Side-chain replacements in a minibinder against an IrrE N-terminal-like domain

The target was a bacterial IrrE N-terminal-like domain-containing protein.

Target sequence: MRMMLPPLKERRQADRCLTAFFRSYKPSDFKKAISSLCRFYHLKMPKVEWFEYIDWGKTAGKTYENGQIYLVHPENWKRGRKYNSERRWINTVYHELGHYIFWADAESKADNFAFRMVRGLNNHQ

Starting binder sequence: GIRAQIAQLEALLAALEKRAAALSAKMEYYYKQIEKIEKAGKGDDDDDDGDDDDLEKMYQLVIKANAVFQRKIPVASRIAIVEKMLKILRKMLQ

The predicted pose of the binder on its target:
């Protein structure tokens, strides 16, 4: 689905803030990233709960029907499986936001949102 | 008594579930309209510029669905609370 995205500058800022949060664990960096993205879609910041692992380490996140998002904390994500990269974690955050923003049950919409959030960032190095 | 409290909470739960379902149906209505816009454009090529009006229409529909979703969140939270209370009260009966 082709959907209007936040301006490229805002997408770059969100990605930088998530990177900073992943590396330094400052809650304000996470809040900045998520709140700016949610504001574009006229949503309040979702309730986020932090876990050591989800689904036996198979995923970094889940979004529930009541708008709650479960995420694996970056500290725990790094200690998990060998392929638990920073980029995978950030992309999972975008995927879960896709569920929150486009709450129509569509994994394809969440995947597309995550892909498009990241794809545009590489075009203007 | 406990049985009367359970009956009251069961009636409340049914009303909350009905409201949540109505809000979900409103959200689904907007997403069906988005799907119609996508299907009407699917026979055309991948033209980013030609779809600016469609992108704006779909964006406004997402905003409308999200307003409904924000109203659903507290209803879903109340459902979870009532379900927890019922579990406790039912255990007290046996």
């Amino acid at each position: 689905m082709r959907m209007m995205l936040p301006p490229l500058k805002e997408r770059r800022q969100a990605d930088r803030c998530l990177t900073a949060f992943f590396r330094s664990y400052k809650p304000s960096d996470f809040k900045k990233a998520i709140s700016s993205l949610c504001r574009f879609y006229h949503l309040k910041m979702p309730k986020v709960e932090w876990f050591e692992y989800i689904d036996w380490g198979k995923t970094a996140g889940k979004t529930y029907e009541n708008g709650q998002i479960y995420l694996v904390h970056p500290e725990n994500w790094k200690r998990g499986r060998k392929y638990n990269s920073e980029r995978r974690w950030i992309n999972t955050v975008y995927h879960e936001l896709g569920h929150y923003i486009f709450w129509a049950d569509a994994e394809s919409k969440a995947d597309n949102f995550a892909f498009r959030m990241v794809r545009g960032l590489n075009n203007h190095q | 008594g406990i049985r009367a409290q359970i009956a009251q909470l069961e009636a409340l739960l049914a009303a909350l579930e009905k409201r949540a379902a109505a809000l979900s149906a409103k959200m689904e209505y907007y997403y069906k309209q988005i799907e119609k816009i996508e299907k009407a454009g699917k026979g055309d090529d991948d033209d980013d510029d030609g779809d600016d009006d469609d992108l704006e229409k779909m964006y406004q529909l997402v905003i409308k669905a999200n307003a409904v979703f924000q109203r659903k969140i507290p209803v879903a939270s109340r459902i979870a609370i009532v379900e927890k209370m019922l579990k406790i009260l039912r255990k007290m009966l046996q």

All structures and binding outcomes described here were predicted by computer, and none was measured.

Each mutant was compared with the parent sequence, the best design up to that point. The first carried L55Q, in the binder's second helix, where Leu55 had packed against target Arg2 and Met3. The predicted outcome was a loss of affinity. Gln55 only grazed target Arg2, Met3 and Met4, so the polar amide probably supplied less nonpolar contact than leucine.

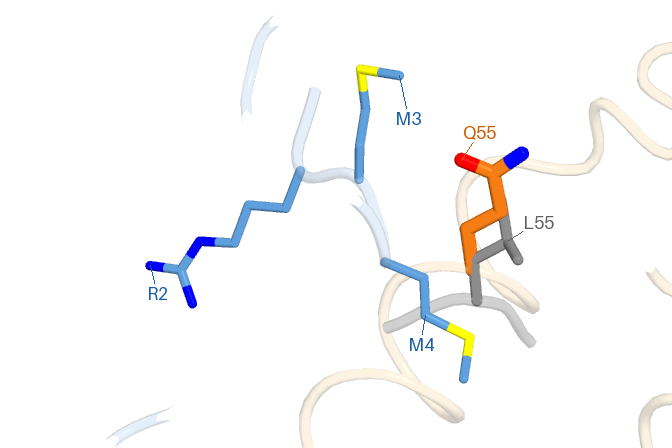
L55Q beside target Arg2, Met3 and Met4, with the old side chain gray, the new one orange and target residues blue. In every panel, a dashed line is a polar contact in that particular model; the discussion ignores those that don't recur across predictions.

The replacement I34L altered a first-helix residue that had lightly touched target Met1 and Met3. The complex was predicted to form less readily. Leu34 kept no steady contact with the target, suggesting that side-chain shape mattered even at this marginal position.

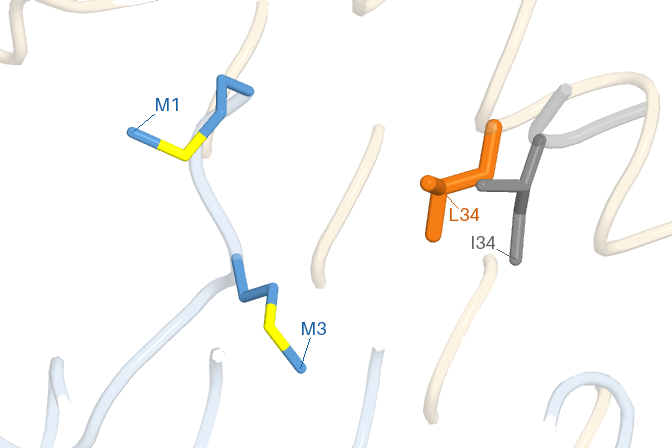
I34L with target Met1 and Met3.

In D48G, the binder lost the side chain of Asp48, a residue that had only brushed target Arg2. The mutant was expected to bind about as strongly as before. Gly48 brushed the same arginine, and the carboxylate had apparently contributed little. The parent sequence was kept.

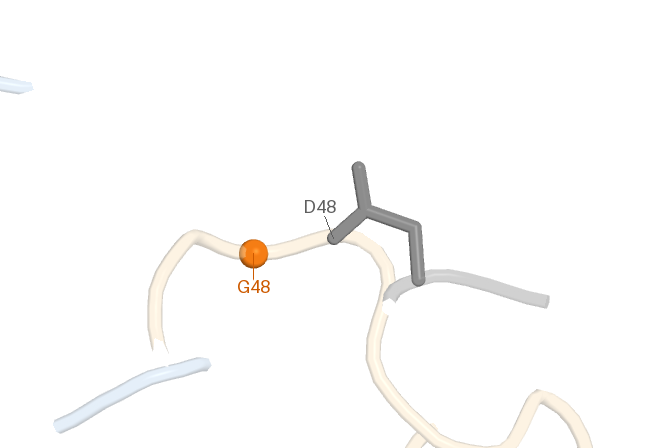
D48G, with the parent binder laid onto the mutant's pose.

Met27, in the binder's first helix, had packed against target Trp103. The model suggested that M27D left affinity far lower than before. No reliable bound arrangement emerged. A short, charged aspartate was probably a poor substitute for a flexible, nonpolar chain against the indole ring.

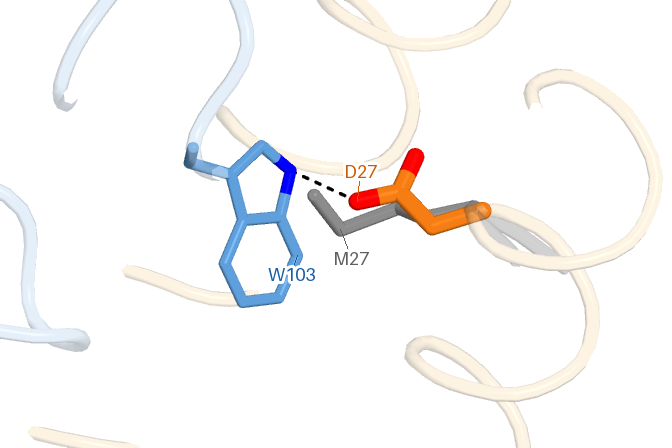
M27D with target Trp103.

Q70M changed a second-helix glutamine that had rested on target Leu43 and Lys44. Binding was predicted to be essentially unchanged, and the replacement was not retained. Met70 rested on the same loop residues, so the glutamine's amide seemed dispensable.

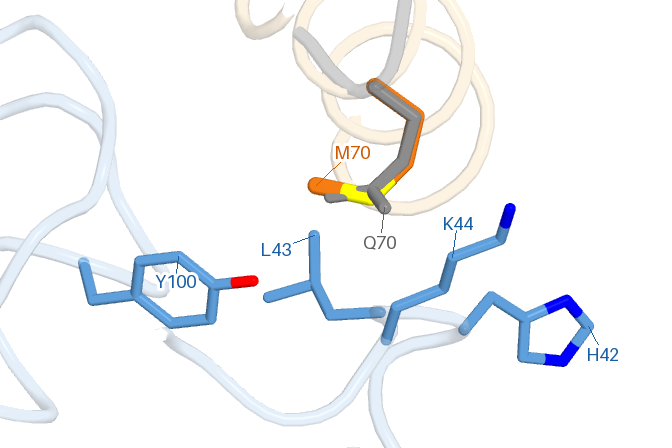
Q70M with target His42, Leu43, Lys44 and Tyr100.

Binder Asn66, in the second helix, had hydrogen-bonded to the backbone of target Tyr41 and packed against Leu43. After N66V, predicted binding deteriorated sharply, and the binder could not be placed with confidence. Valine's side chain cannot form hydrogen bonds, which may have left the target backbone without a partner.

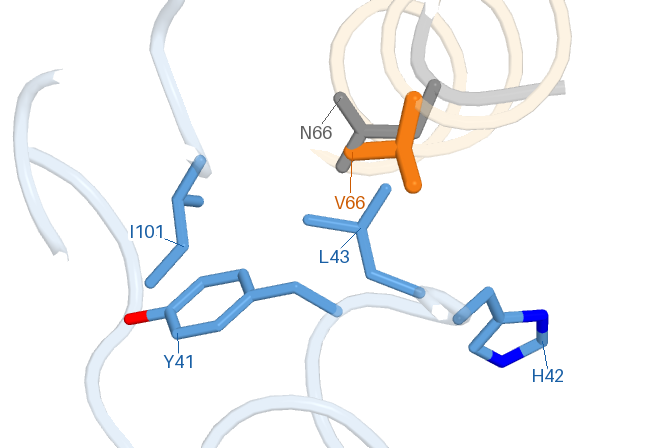
N66V laid onto the parent's pose, with target Tyr41, His42, Leu43 and Ile101.

The next mutant combined Y31E, L55R, K72P and A76S. Binder Tyr31 had packed against target Phe102 and Trp103 and hydrogen-bonded to the latter's backbone. Leu55 had lain against target Arg2 and Met3, Lys72 had grazed Glu65 and Trp103, and Ala76 had contacted the target's Asn66. The prediction was a large loss of affinity, with no dependable complex. Removing an aromatic ring or putting proline into a helix could each have been harmful, but the effects could not be separated.

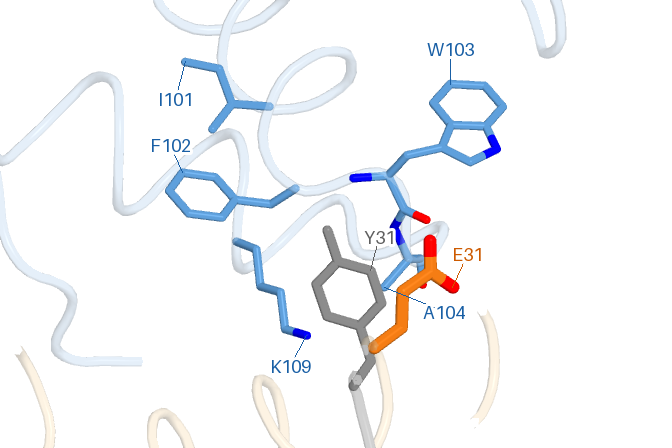
Y31E laid onto the parent's pose, with target Ile101, Phe102, Trp103, Ala104 and Lys109.

I73L exchanged isomers in the binder's second helix, where Ile73 had packed against target Asn66. The modelled complex formed far less readily. Leu73 scarcely reached that asparagine. Isoleucine's branching near the backbone may have fitted better, although this small change in contact did not explain so large an effect.

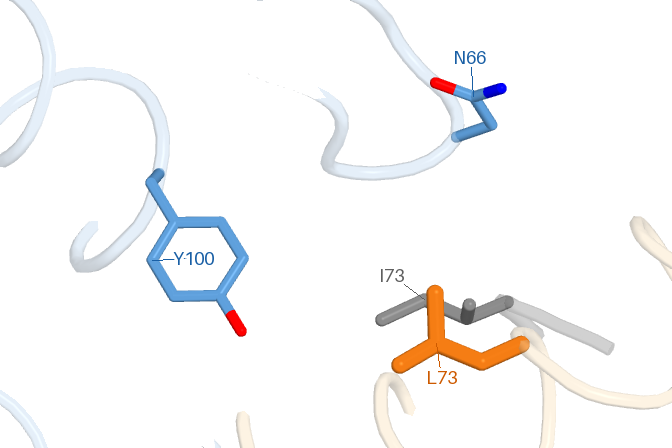
I73L with target Asn66 and Tyr100.

Y59K, N66D, F69L and Q70R were made together in the second helix. Binder Tyr59 had packed against target Met4, Phe40 and Tyr41 and hydrogen-bonded to the Phe40 backbone. Binder Asn66 had engaged target Tyr41 and Leu43, Phe69 had met Tyr100 and Trp103, and Gln70 had met Leu43 and Lys44. This mutant was expected to bind much less strongly, and no convincing complex was found. Losing two aromatic rings and a side-chain hydrogen-bond donor at position 66 was a plausible cause, but no single replacement could be blamed.

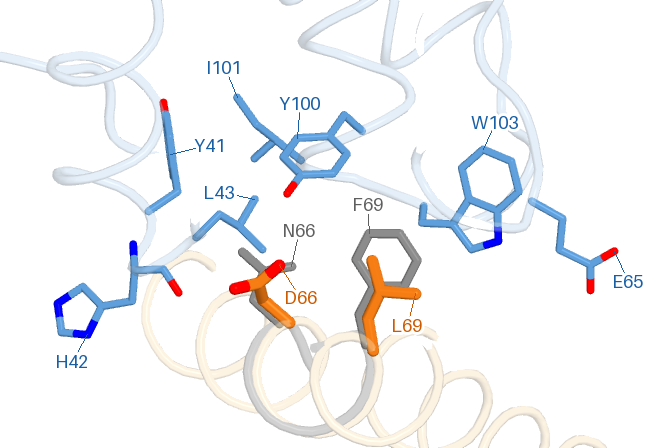
F69L and N66D laid onto the parent's pose, with target residues including Tyr41, Leu43, Tyr100 and Trp103.

Binder Met58, also in the second helix, had packed against target Met3. According to the model, M58G lowered affinity. Gly58 made no lasting target contact. The change removed nonpolar packing and may also have loosened the helix.

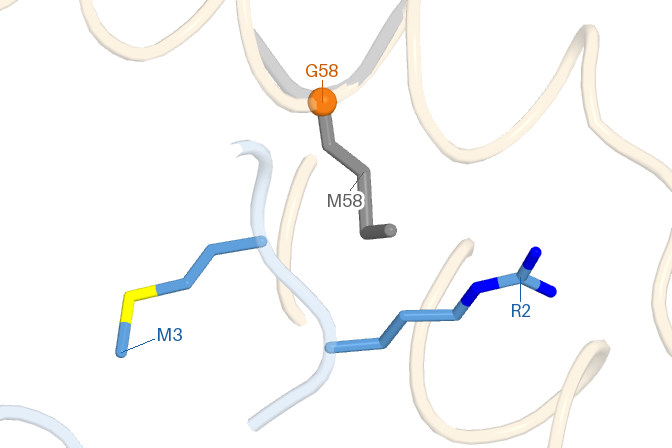
M58G with target Arg2 and Met3.

A76L enlarged the second-helix alanine that had contacted target Asn66. Binding was predicted to improve, and this mutant became the parent sequence. Leu76 packed against both Glu65 and Asn66 of the target, although binder Phe69 lost its packing on Trp103. The longer side chain probably covered more of the target loop.

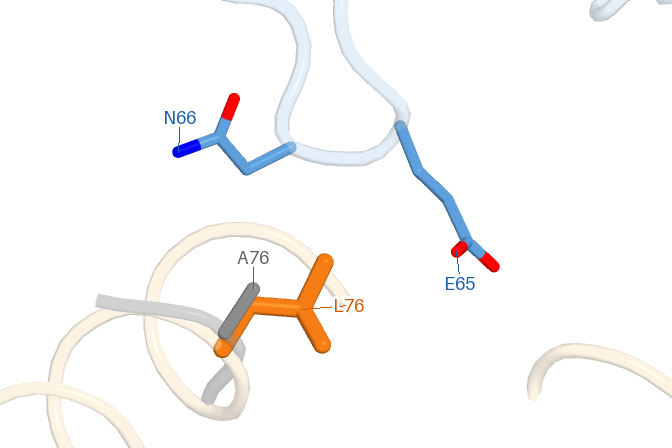
A76L with target Glu65 and Asn66.

E28M, D48N, F69Y and Q70N were then introduced together. In the parent sequence, Glu28 had no steady target contact, and Asp48 had a backbone hydrogen bond to target Arg2. Phe69 had packed against target Tyr100, and Gln70 against Leu43 and Lys44. Predicted binding improved, and all four replacements were carried forward.

Tyr69 hydrogen-bonded to the backbone of target Glu65 and Gly67 while packing against Tyr100 and Trp103. Asn70 kept the glutamine's packing and added hydrogen bonds to the backbone of target His42 and Lys44. Neither Met28 nor Asn48 held a target contact. Elsewhere, binder Ile73 regained packing on target Asn66, while Met58 lost it on Met3. The new hydrogen bonds were the likeliest source of the gain, though no replacement was tested alone.

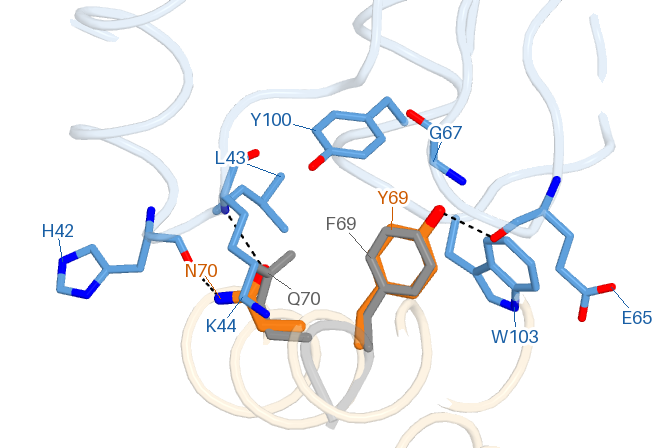
F69Y and Q70N with target residues including His42, Lys44, Glu65, Gly67 and Tyr100.

L55Q was tried again in this parent sequence, where Leu55 still packed against target Arg2 and Met3. The predicted outcome was no appreciable change in affinity, and leucine was kept. Gln55 only skimmed target Arg2 and Met4, but binder Met58 recovered its contact with Met3. That recovery may have offset the lost packing, which would explain why the same replacement had been costly earlier.

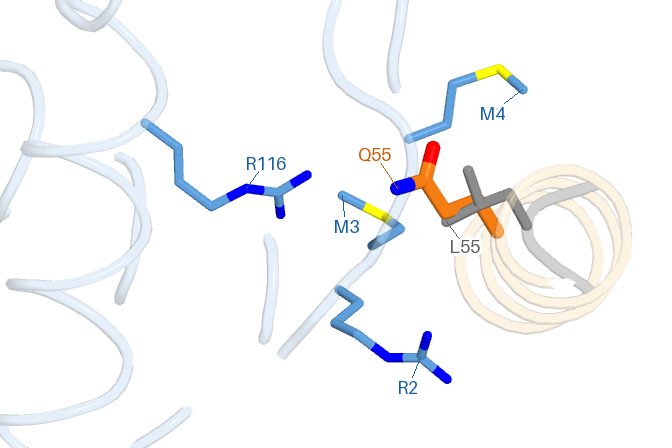
L55Q with target Arg2, Met3, Met4 and Arg116.

I63V shortened a second-helix residue that had packed against target His42. The complex was expected to form about as readily, and the parent sequence stayed. Val63 maintained the contact, so isoleucine's extra carbon appeared unnecessary.

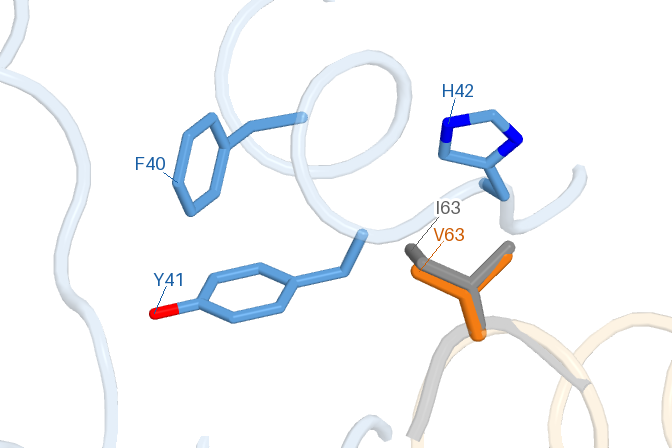
I63V with target Phe40, Tyr41 and His42.

Another mutant carried Y31R, E38F, Y69R and N70Q. In this parent sequence, Tyr31 had only lightly touched target Ile101, Phe102 and Trp103, as had Glu38 with Met1 and Arg2. Tyr69 and Asn70 had made the backbone hydrogen bonds described above. The mutant was predicted to bind far less strongly.

New contacts did appear. Arg31 hydrogen-bonded to the backbone of target Phe102 and Trp103, Phe38 packed against Met1, and Arg69 hydrogen-bonded to the Tyr100 backbone. However, the bonds to target Glu65, Gly67, His42 and Lys44 disappeared. Their loss may have outweighed the additions, although the four replacements were not separated.

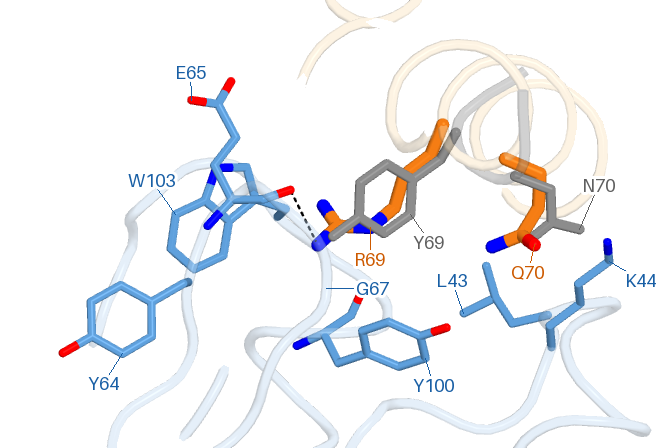
Y69R and N70Q with target residues including Lys44, Glu65, Gly67, Tyr100 and Trp103.

Binder Val62, in the second helix, had packed against target Met3 and Phe102. The model suggested that V62L raised affinity, and the mutant became the parent sequence. Leu62 kept both contacts and also reached target Tyr41, while binder Met58 again met Met3. Leucine probably filled the space among these hydrophobic side chains more completely.

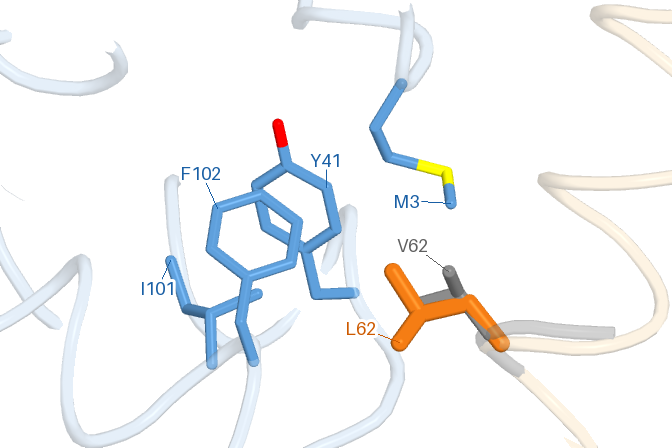
V62L with target Met3, Tyr41, Ile101 and Phe102.

G50I added a side chain at a binder position that had lacked steady target contact. Binding was predicted to be about the same, and glycine was kept. Ile50 packed against target Arg2, but this peripheral contact apparently added little.

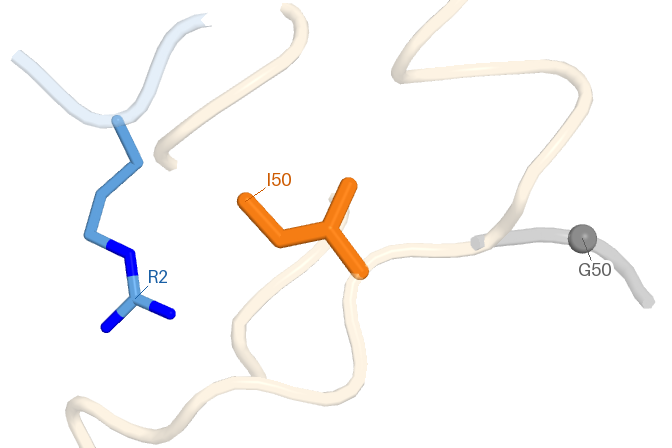
G50I with target Arg2, the parent binder laid onto the mutant's pose.

The best design therefore carried E28M, D48N, V62L, F69Y, Q70N and A76L. Its interface was modelled with confidence, and it was predicted to bind far better than the starting binder.

Final binder sequence: GIRAQIAQLEALLAALEKRAAALSAKMMYYYKQIEKIEKAGKGDDDDNDGDDDDLEKMYQLLIKANAVYNRKIPVLSRIAIVEKMLKILRKMLQ

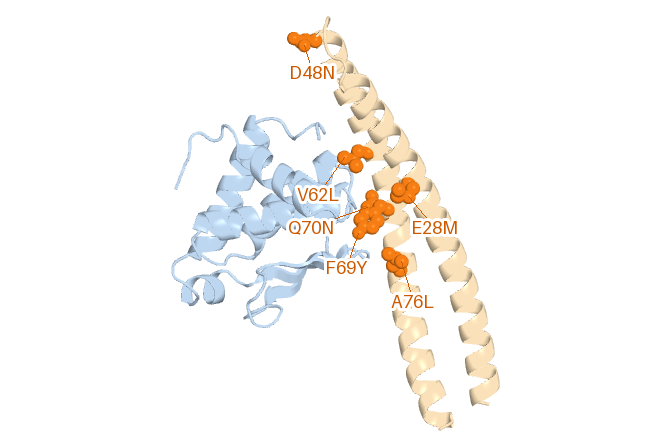
The final complex, with the target pale blue, the binder pale orange and side chains that differ from the start shown as orange spheres.

The predictions favored a binder that combined fitted nonpolar packing with hydrogen bonds to the target backbone, mostly from its second helix. Methionine suited binder position 27, against target Trp103. Ile34, Met58 and Leu62 covered target Met3, with Leu62 also reaching Tyr41 and Phe102. Against the target's Glu65–Asn66 loop, isoleucine was preferred at binder position 73 and leucine at 76, and Lys72 formed a salt bridge with Glu65.

The favored polar contacts ran from binder Asn66 to the backbone of target Tyr41, from Tyr69 to that of Glu65 and Gly67, and from Asn70 to that of His42 and Lys44. Binder Tyr31 and Tyr59 also paired packing with backbone hydrogen bonds, but the evidence for these tyrosines, and for Tyr69 and Asn70, came from combined replacements.

Binder positions 48, 50 and 63 tolerated the changes tried, and position 55 depended on its background. The predictions argued against aspartate at 27, glycine at 58, valine at 66 and even the seemingly mild exchange of isoleucine for leucine at 34 or 73.